Designing a minibinder for a Methylococcales copper chaperone

How can helices grip a surface where greasy and polar side chains lie side by side? This site on a copper chaperone from Methylococcales is built largely from strands, and it mixes leucine, isoleucine and valine with hydroxyls, amides and acids. A binder has to cover the nonpolar groups without leaving the polar ones cut off from water and unpaired.

Target sequence: MELIVLKVTGMKCGGCEKSVEDQLAELVGVVSVNASHQTDSVDIQYDDSKVQLEQFHSCLAGLNYPSSLSESSR

Starting binder, 82 residues: MDFEEIMRMLKSGEMDVEDAANHAKNNVIILVQKGKDEEALRMGSDQLEKLKEYAKRNGFPPEKSKSFNAFIKILEIVAARR

The two are predicted to dock like this:
């Protein structure tokens, strides 16, 4: 079980947060998602044997929300 | 952002206490990503308690906050990893 935070910009309200949370939660292996437009971040608890970081970036890109690892990750 | 800056913005009114809790929580997650689980737990526990005290002093009940509850859950996850 892994824990990660992504920088995700473009979310402007609670509705945007909900959309991001719902879409990421549909990925098999995702246990929890918390999105915040006030901190431009999405934190995810997931099973790294079932889902990978690239799938999170792809999902968010499909919603037109650019994403990257938080600055302390490469 | 580091906790010193979070508290400065909170006290100046630039940031509300829920935003501060989210920033502090994210800093904990970053330490976990670096493999520093023990440091993340110590730092996060200390910062959560300080933010709870601030919230209570200003009439905001942290037990009813999505942000504070999310922070508590993250610390529980980190503690379980030990």
């Amino acid at each position: 079980m892994e824990l990660i935070v992504l920088k995700v910009t473009g979310m402007k309200c609670g509705g945007c947060e909900k959309s991001v949370e719902d879409q990421l939660a549909e990925l098999v292996g995702v246990v929890s998602v918390n999105a915040s437009h006030q901190t431009d971040s999405v934190d995810i608890q997931y099973d790294d044997s079932k889902v990978q970081l690239e799938q999170f970036h792809s999902c968010l890109a499909g919603l037109n929300y650019p994403s990257s690892l938080s600055e302390s990750s490469r | 952002m580091d906790f010193e800056e979070i508290m400065r913005m909170l006290k100046s009114g630039e940031m509300d206490v829920e935003d501060a809790a989210n920033h502090a929580k994210n800093n904990v997650i970053i330490l976990v990503q670096k493999g520093k689980d023990e440091e993340a737990l110590r730092m996060g526990s200390d910062q959560l308690e300080k933010l709870k005290e601030y919230a209570k002093r200003n009439g905001f009940p942290p037990e009813k906050s999505k942000s504070f509850n999310a922070f508590i859950k993250i610390l529980e996850i980190v503690a379980a990893r030990r």

All structures and outcomes here are computed predictions, not laboratory measurements.

At the start, the binder meets the target through helices 2 and 4. Each trial alters the working design, the best so far, and is compared with it. Residues belong to the binder unless identified as the target's.

1. What happens with N26→Q, I30→L and K34→R, all in helix 2? Prediction: The variant comes out behind and is set aside. N26 originally hydrogen-bonds to target S41, I30 grazes target V5 and S70, and K34 has no lasting partner. The variant cannot be placed reliably on the target. A longer amide may misfit at position 26, but the three effects cannot be separated.

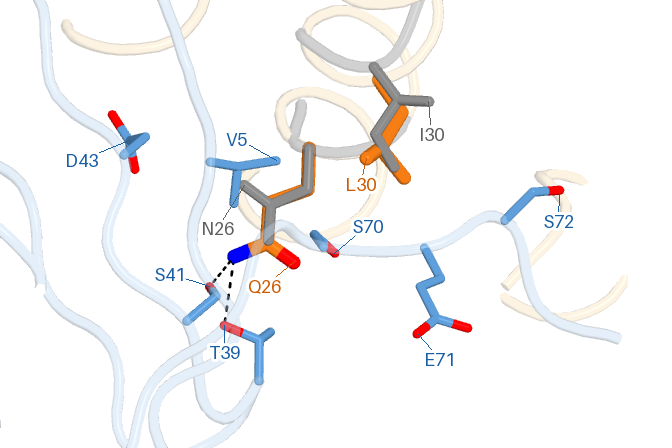
N26→Q and I30→L, with old side chains gray, new ones orange, and target residues including V5, S41 and S70 blue. In every panel, a dashed line is a polar contact in that particular model; some don't hold up in repeat predictions, and the text doesn't count them.

2. How does the binder fare with D19→V and N22→A in helix 2? Prediction: Modelled affinity rises, and both replacements enter the working design. Valine gives up aspartate's hydrogen bond to target Q38 but still rests against it. N22 lay against target T39, whereas alanine only brushes target S36 and T39. Perhaps the old polar groups cost more to strip of water than their contacts repaid.

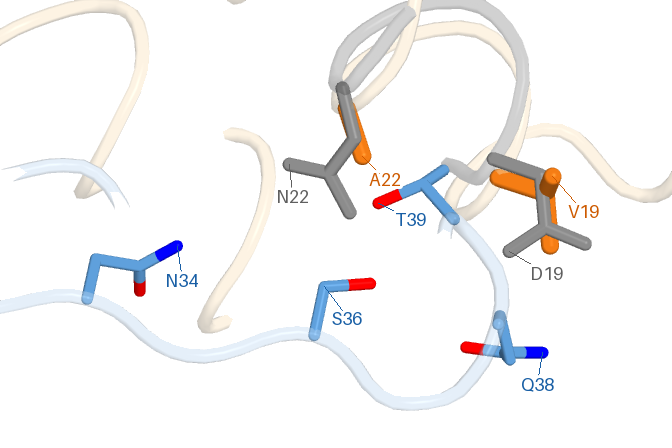
D19→V and N22→A beside target N34, S36, Q38 and T39.

3. What follows from D16→N in a loop and K66→Y in helix 4? Prediction: The pair is expected to impair binding and is dropped. Position 16 skims target Q38 either way. K66 forms salt bridges with target E17 and E21 and a hydrogen bond to the backbone of target A35. Tyrosine instead leans on target N34 and hydrogen-bonds to it, probably a poor exchange for charge pairing.

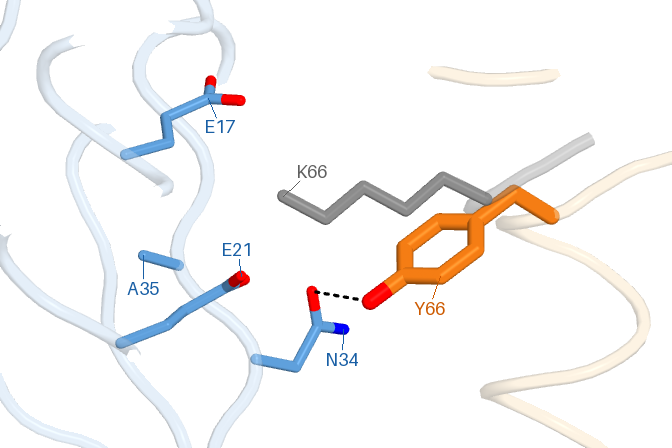
K66→Y with target E17, E21, N34 and A35.

4. What about D16→Y in the loop, with I29→L and I30→L in helix 2? Prediction: Computed affinity falls, so the working design stands. I29 nestles among target L3, I4, V5 and D43; leucine, branched differently, loses I4. Y16 has no stable partner, and R81 loses its hydrogen bond to the backbone of target M1. The gains, L30 against target V5 and S70 and a Q33 hydrogen bond to that valine's backbone, evidently do not compensate.

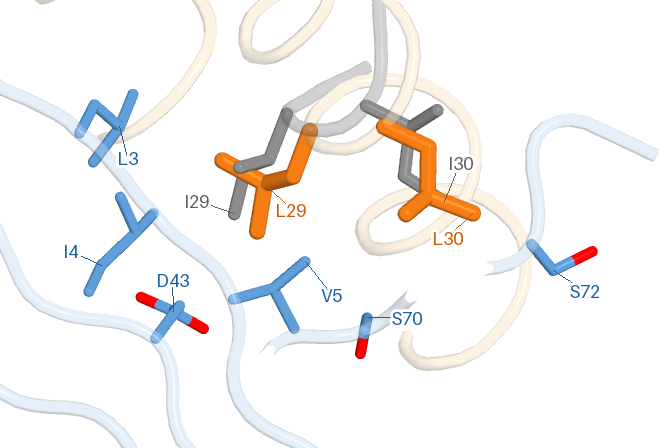
I29→L and I30→L among target L3, I4, V5, D43 and S70.

5. What do N58→Q in helix 3 and I77→V in helix 4 do? Prediction: Modelled binding is essentially unchanged, and neither is kept. Position 58 has no regular contact before or after. Valine preserves isoleucine's contact with target Q45, suggesting that the extra carbon is dispensable.

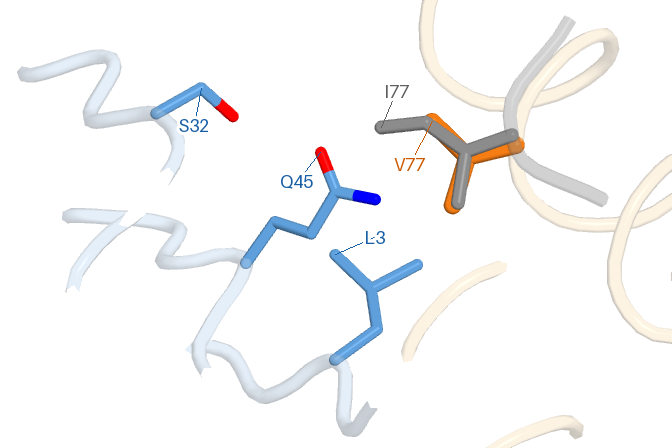
I77→V near target L3, S32 and Q45.

6. What is the effect of N26→F in helix 2, with K66→F and K73→T in helix 4? Prediction: Computed affinity falls sharply, and all are discarded. No dependable complex emerges. Phenylalanine can supply neither N26's hydrogen bond to target S41 nor K66's salt bridges, so either loss could matter. K73 had no persistent contact to lose.

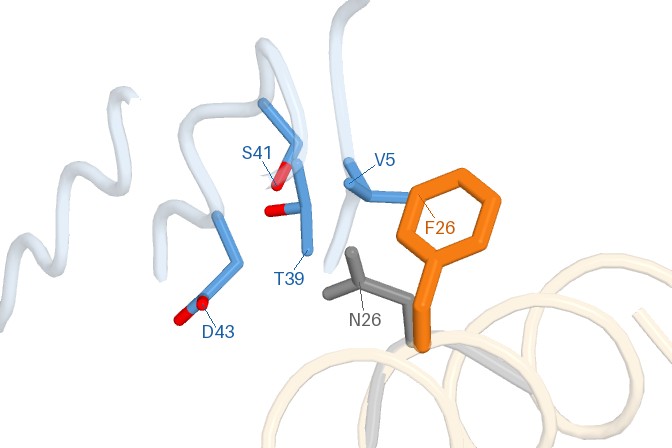
N26→F overlaid on the earlier pose, with target V5, T39, S41 and D43.

7. How do Q33→E in helix 2 and I74→W and V78→M in helix 4 compare with the working design? Prediction: The variant comes out far behind and is dropped. Its position on the target is uncertain. Previously Q33 met target I4, while I74 sat against target L3 and V78 grazed it. Tryptophan may crowd that leucine, and glutamate may put charge beside nonpolar surface.

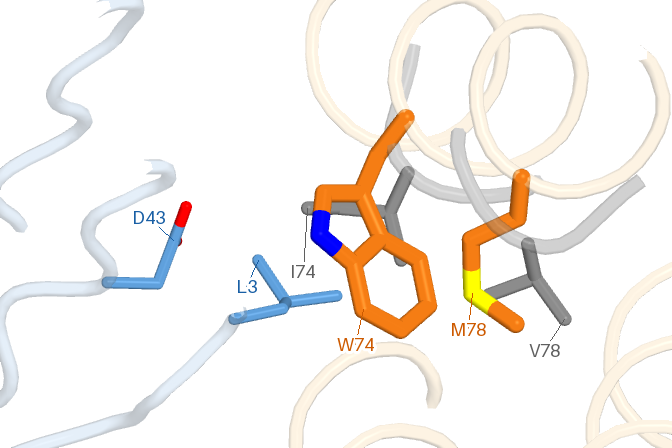
I74→W and V78→M overlaid on the earlier pose, with target L3 and D43.

8. What comes of V19→T and H23→N in helix 2, plus V78→Y in helix 4? Prediction: They are expected to impair binding greatly, and none is retained. Threonine stays against target Q38, but asparagine loses most of histidine's contact with target T39. Tyrosine presses on target L3 and hydrogen-bonds to its backbone. These mixed changes do not explain so large a decline.

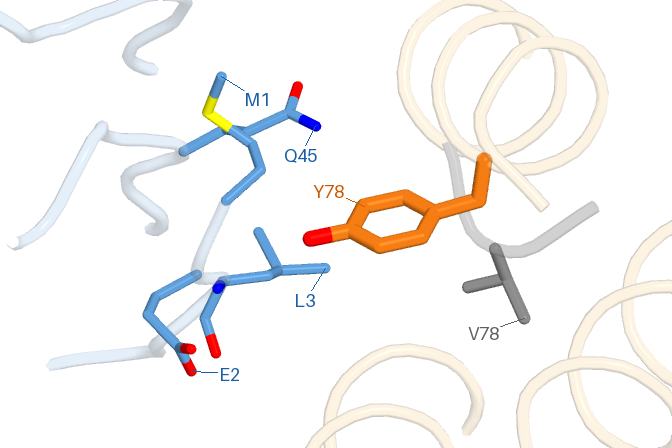
V78→Y with target M1, E2, L3 and Q45.

9. What if I77→V is paired with R81→Q in helix 4? Prediction: The variant comes out about level, and the working design is unchanged. Valine again reaches target Q45. Glutamine only brushes target M1, where arginine made a backbone hydrogen bond, so that bond appears to be worth little.

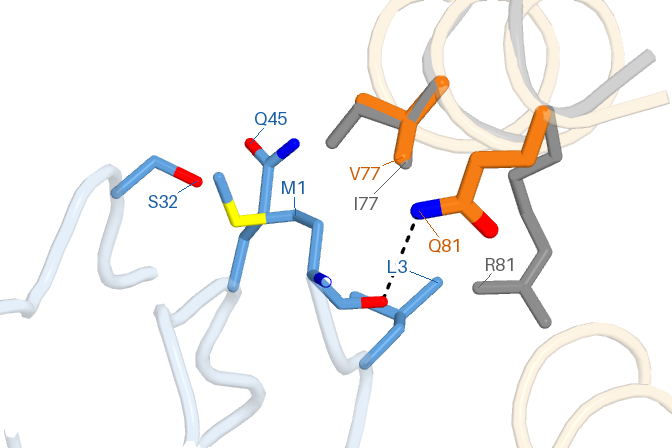
I77→V and R81→Q near target M1, L3, S32 and Q45.

10. How does binding respond to I30→D in helix 2 and I77→T in helix 4? Prediction: Modelled affinity falls, and both are left behind. Where I30 grazed target V5, aspartate hydrogen-bonds to target S70 and S72. Threonine contacts target L3 and swaps packing against target Q45 for a hydrogen bond. The new bonds may not repay the loss of water around these polar groups.

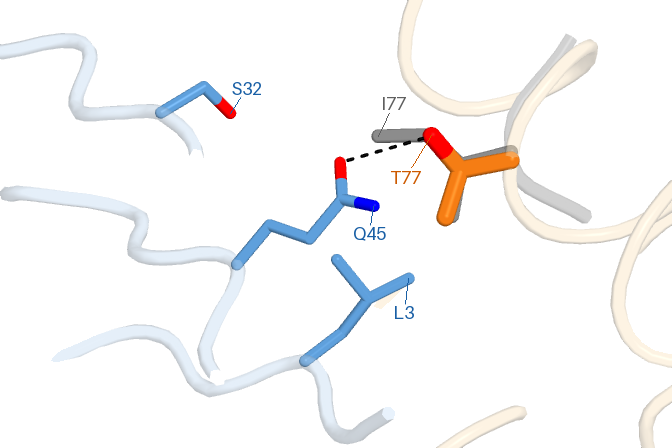
I77→T beside target L3, S32 and Q45.

11. What results from V19→D, A22→N and Q33→R in helix 2? Prediction: This variant comes out behind and is not adopted. D19 stays against target Q38, N22 hydrogen-bonds to target S36, and I77 gains contact with target L3. R33 still meets target I4 and adds a hydrogen bond to the backbone of target L3. Undoing trial 2 plausibly explains the decline despite these gains, though arginine may contribute.

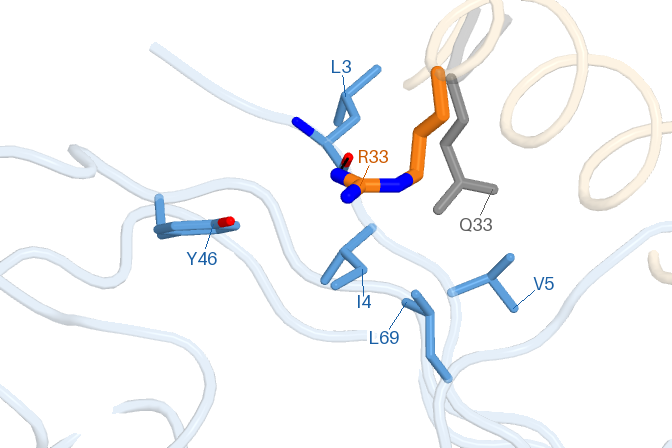
Q33→R with target L3, I4, V5, Y46 and L69.

12. What happens with D2→L in a loop, H23→Y in helix 2 and R81→M in helix 4? Prediction: The set is expected to improve binding and joins the working design. Tyrosine, like histidine, offers a ring to target T39. Methionine gives up the hydrogen bond to target M1 and lightly touches target M1 and L3, while position 2 remains without a partner. The contacts reveal no clear cause for the gain.

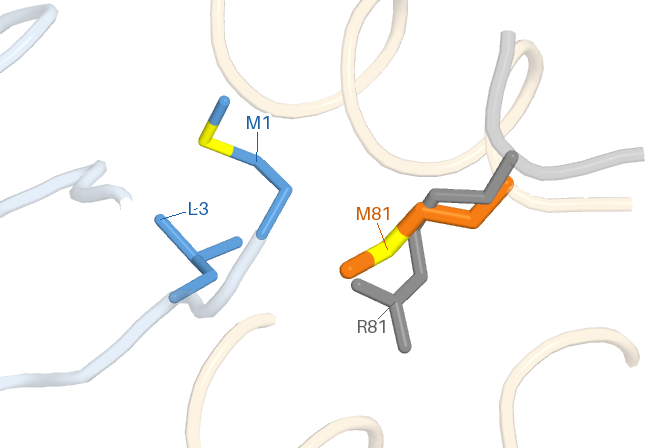
R81→M near target M1 and L3.

13. How do V19→T and I29→L in helix 2 fare together? Prediction: Computed affinity falls, and neither is kept. Threonine maintains contact with target Q38. As in trial 4, leucine loses target I4 while Q33 gains a hydrogen bond to the backbone of target V5; here N26 also slips off that valine. The repetition suggests that isoleucine's shape matters, although V19→T has also appeared in an earlier setback.

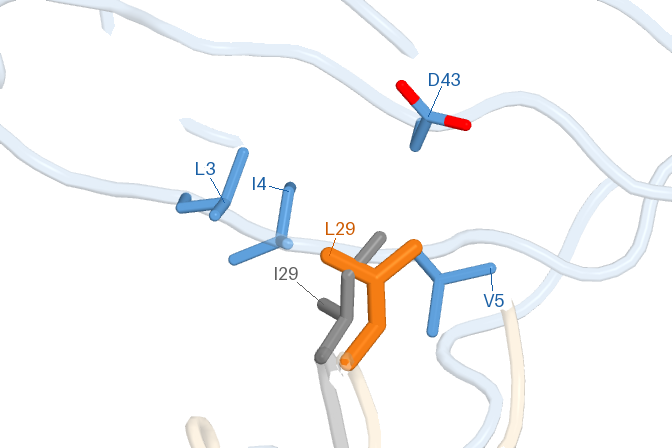
I29→L among target L3, I4, V5 and D43.

14. What do K66→L and I74→H in helix 4 bring? Prediction: Modelled affinity falls steeply, and the working design stands. No trustworthy bound arrangement is found. Leucine cannot pair with target E17 and E21, and histidine puts a polar ring where isoleucine covered target L3. Both changes could remove useful support.

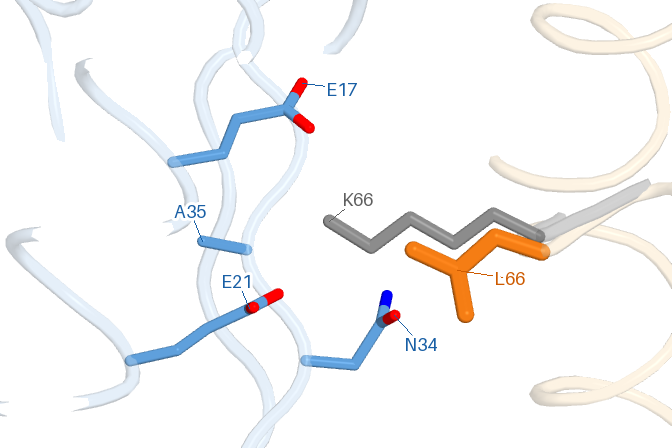
K66→L overlaid on the earlier pose, with target E17, E21, N34 and A35.

15. What about Y54→F in helix 3 and R82→S at the chain's end? Prediction: The variant comes out ahead and becomes the working design. Neither position steadily touches the target before or after, and I30 loses a contact with target E71. The interface does not explain the gain; an effect on the binder's own fold is possible.

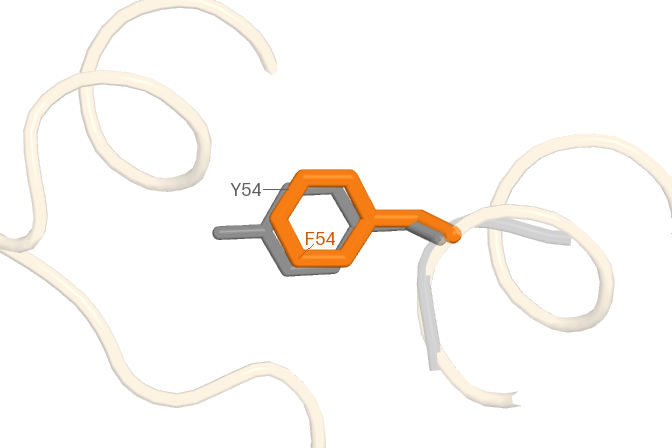
Y54→F, with no target residue near enough to draw.

16. What follows from Q33→M in helix 2 and K73→H in helix 4? Prediction: Computed affinity rises, and both are carried forward. Methionine keeps glutamine's contact with target I4 and also reaches target L69. Histidine skims target S32 and Q45, where lysine had no regular partner. A flexible nonpolar chain plausibly suits the isoleucine and leucine it spans, but either replacement could supply the gain.

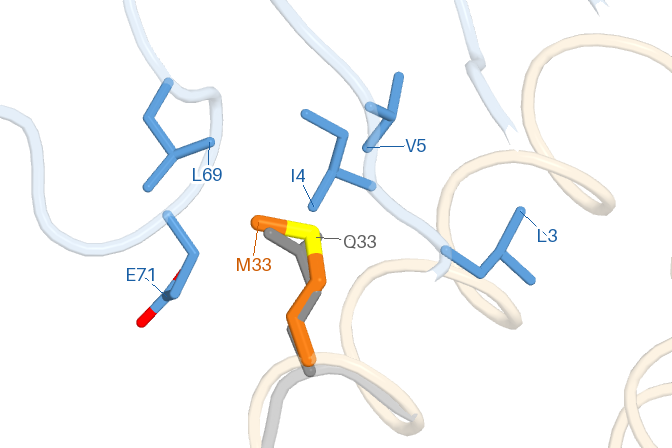
Q33→M with target L3, I4, V5, L69 and E71.

17. What is the effect of I29→W in helix 2, with K66→Y and V78→H in helix 4? Prediction: They are expected to impair binding severely and are discarded. The variant has no reliable placement. Tryptophan may be too bulky for I29's niche, and tyrosine again removes the charge facing target E17 and E21. V78 had only a glancing contact with target L3.

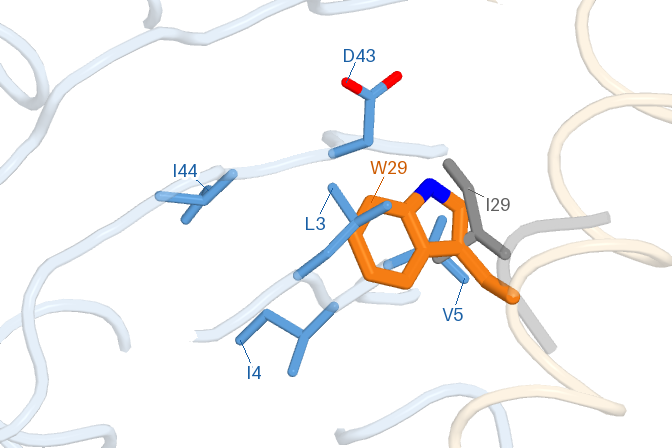
I29→W overlaid on the earlier pose, with target L3, I4, V5 and D43.

18. How does the binder respond to I29→K in helix 2 and I77→L in helix 4? Prediction: The variant comes out far behind, and neither replacement is kept. Its bound geometry is too uncertain to read. Lysine's charge probably suits target L3, I4 and V5 poorly, even with target D43 nearby, though leucine could also disturb the fit against target Q45.

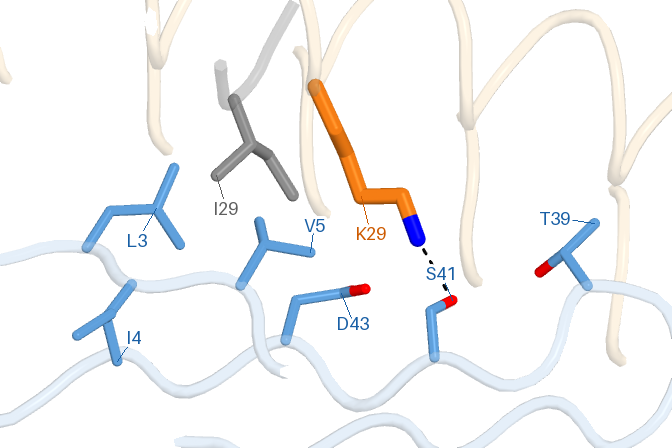
I29→K among target L3, I4, V5, S41 and D43.

The best design overall is the one from trial 16, which comes out far ahead of the start in the prediction. It carries D2→L, D19→V, N22→A, H23→Y, Q33→M, Y54→F, K73→H, R81→M and R82→S.

Final sequence: MLFEEIMRMLKSGEMDVEVAAAYAKNNVIILVMKGKDEEALRMGSDQLEKLKEFAKRNGFPPEKSKSFNAFIHILEIVAAMS

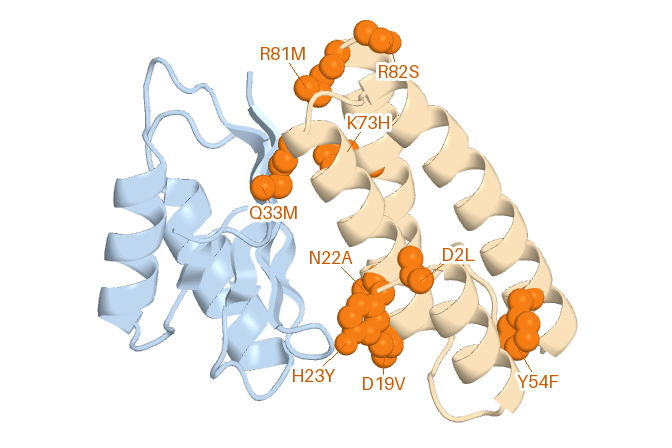
The whole final complex, with the target pale blue, the binder pale orange, and side chains that differ from the start as orange spheres.

The predictions favor a closely fitted nonpolar center. In the confidently modelled final complex, I29 lies across target L3, I4, V5 and D43, V32 and I74 cover target L3, and M33 spans target I4 and L69. Around them, K66 pairs with target E17 and E21, K25 pairs with target D43, and N26 hydrogen-bonds to target S41. This argues for isoleucine at 29 and 74, a flexible nonpolar chain at 33, positive charge at 66 and a short amide at 26. Toward the edges, the favored combination has valine at 19 against target Q38, alanine at 22, tyrosine at 23 against target T39, and isoleucine or valine at 77 against target Q45.

The predictions disfavor reshaping or charging position 29, putting rings at 26, 74 or 78, and removing the charge at 66. They also caution against adding polar groups simply to gain hydrogen bonds, since several variants made new ones and still fell behind. Because every trial combines replacements, these preferences for single positions remain inferences.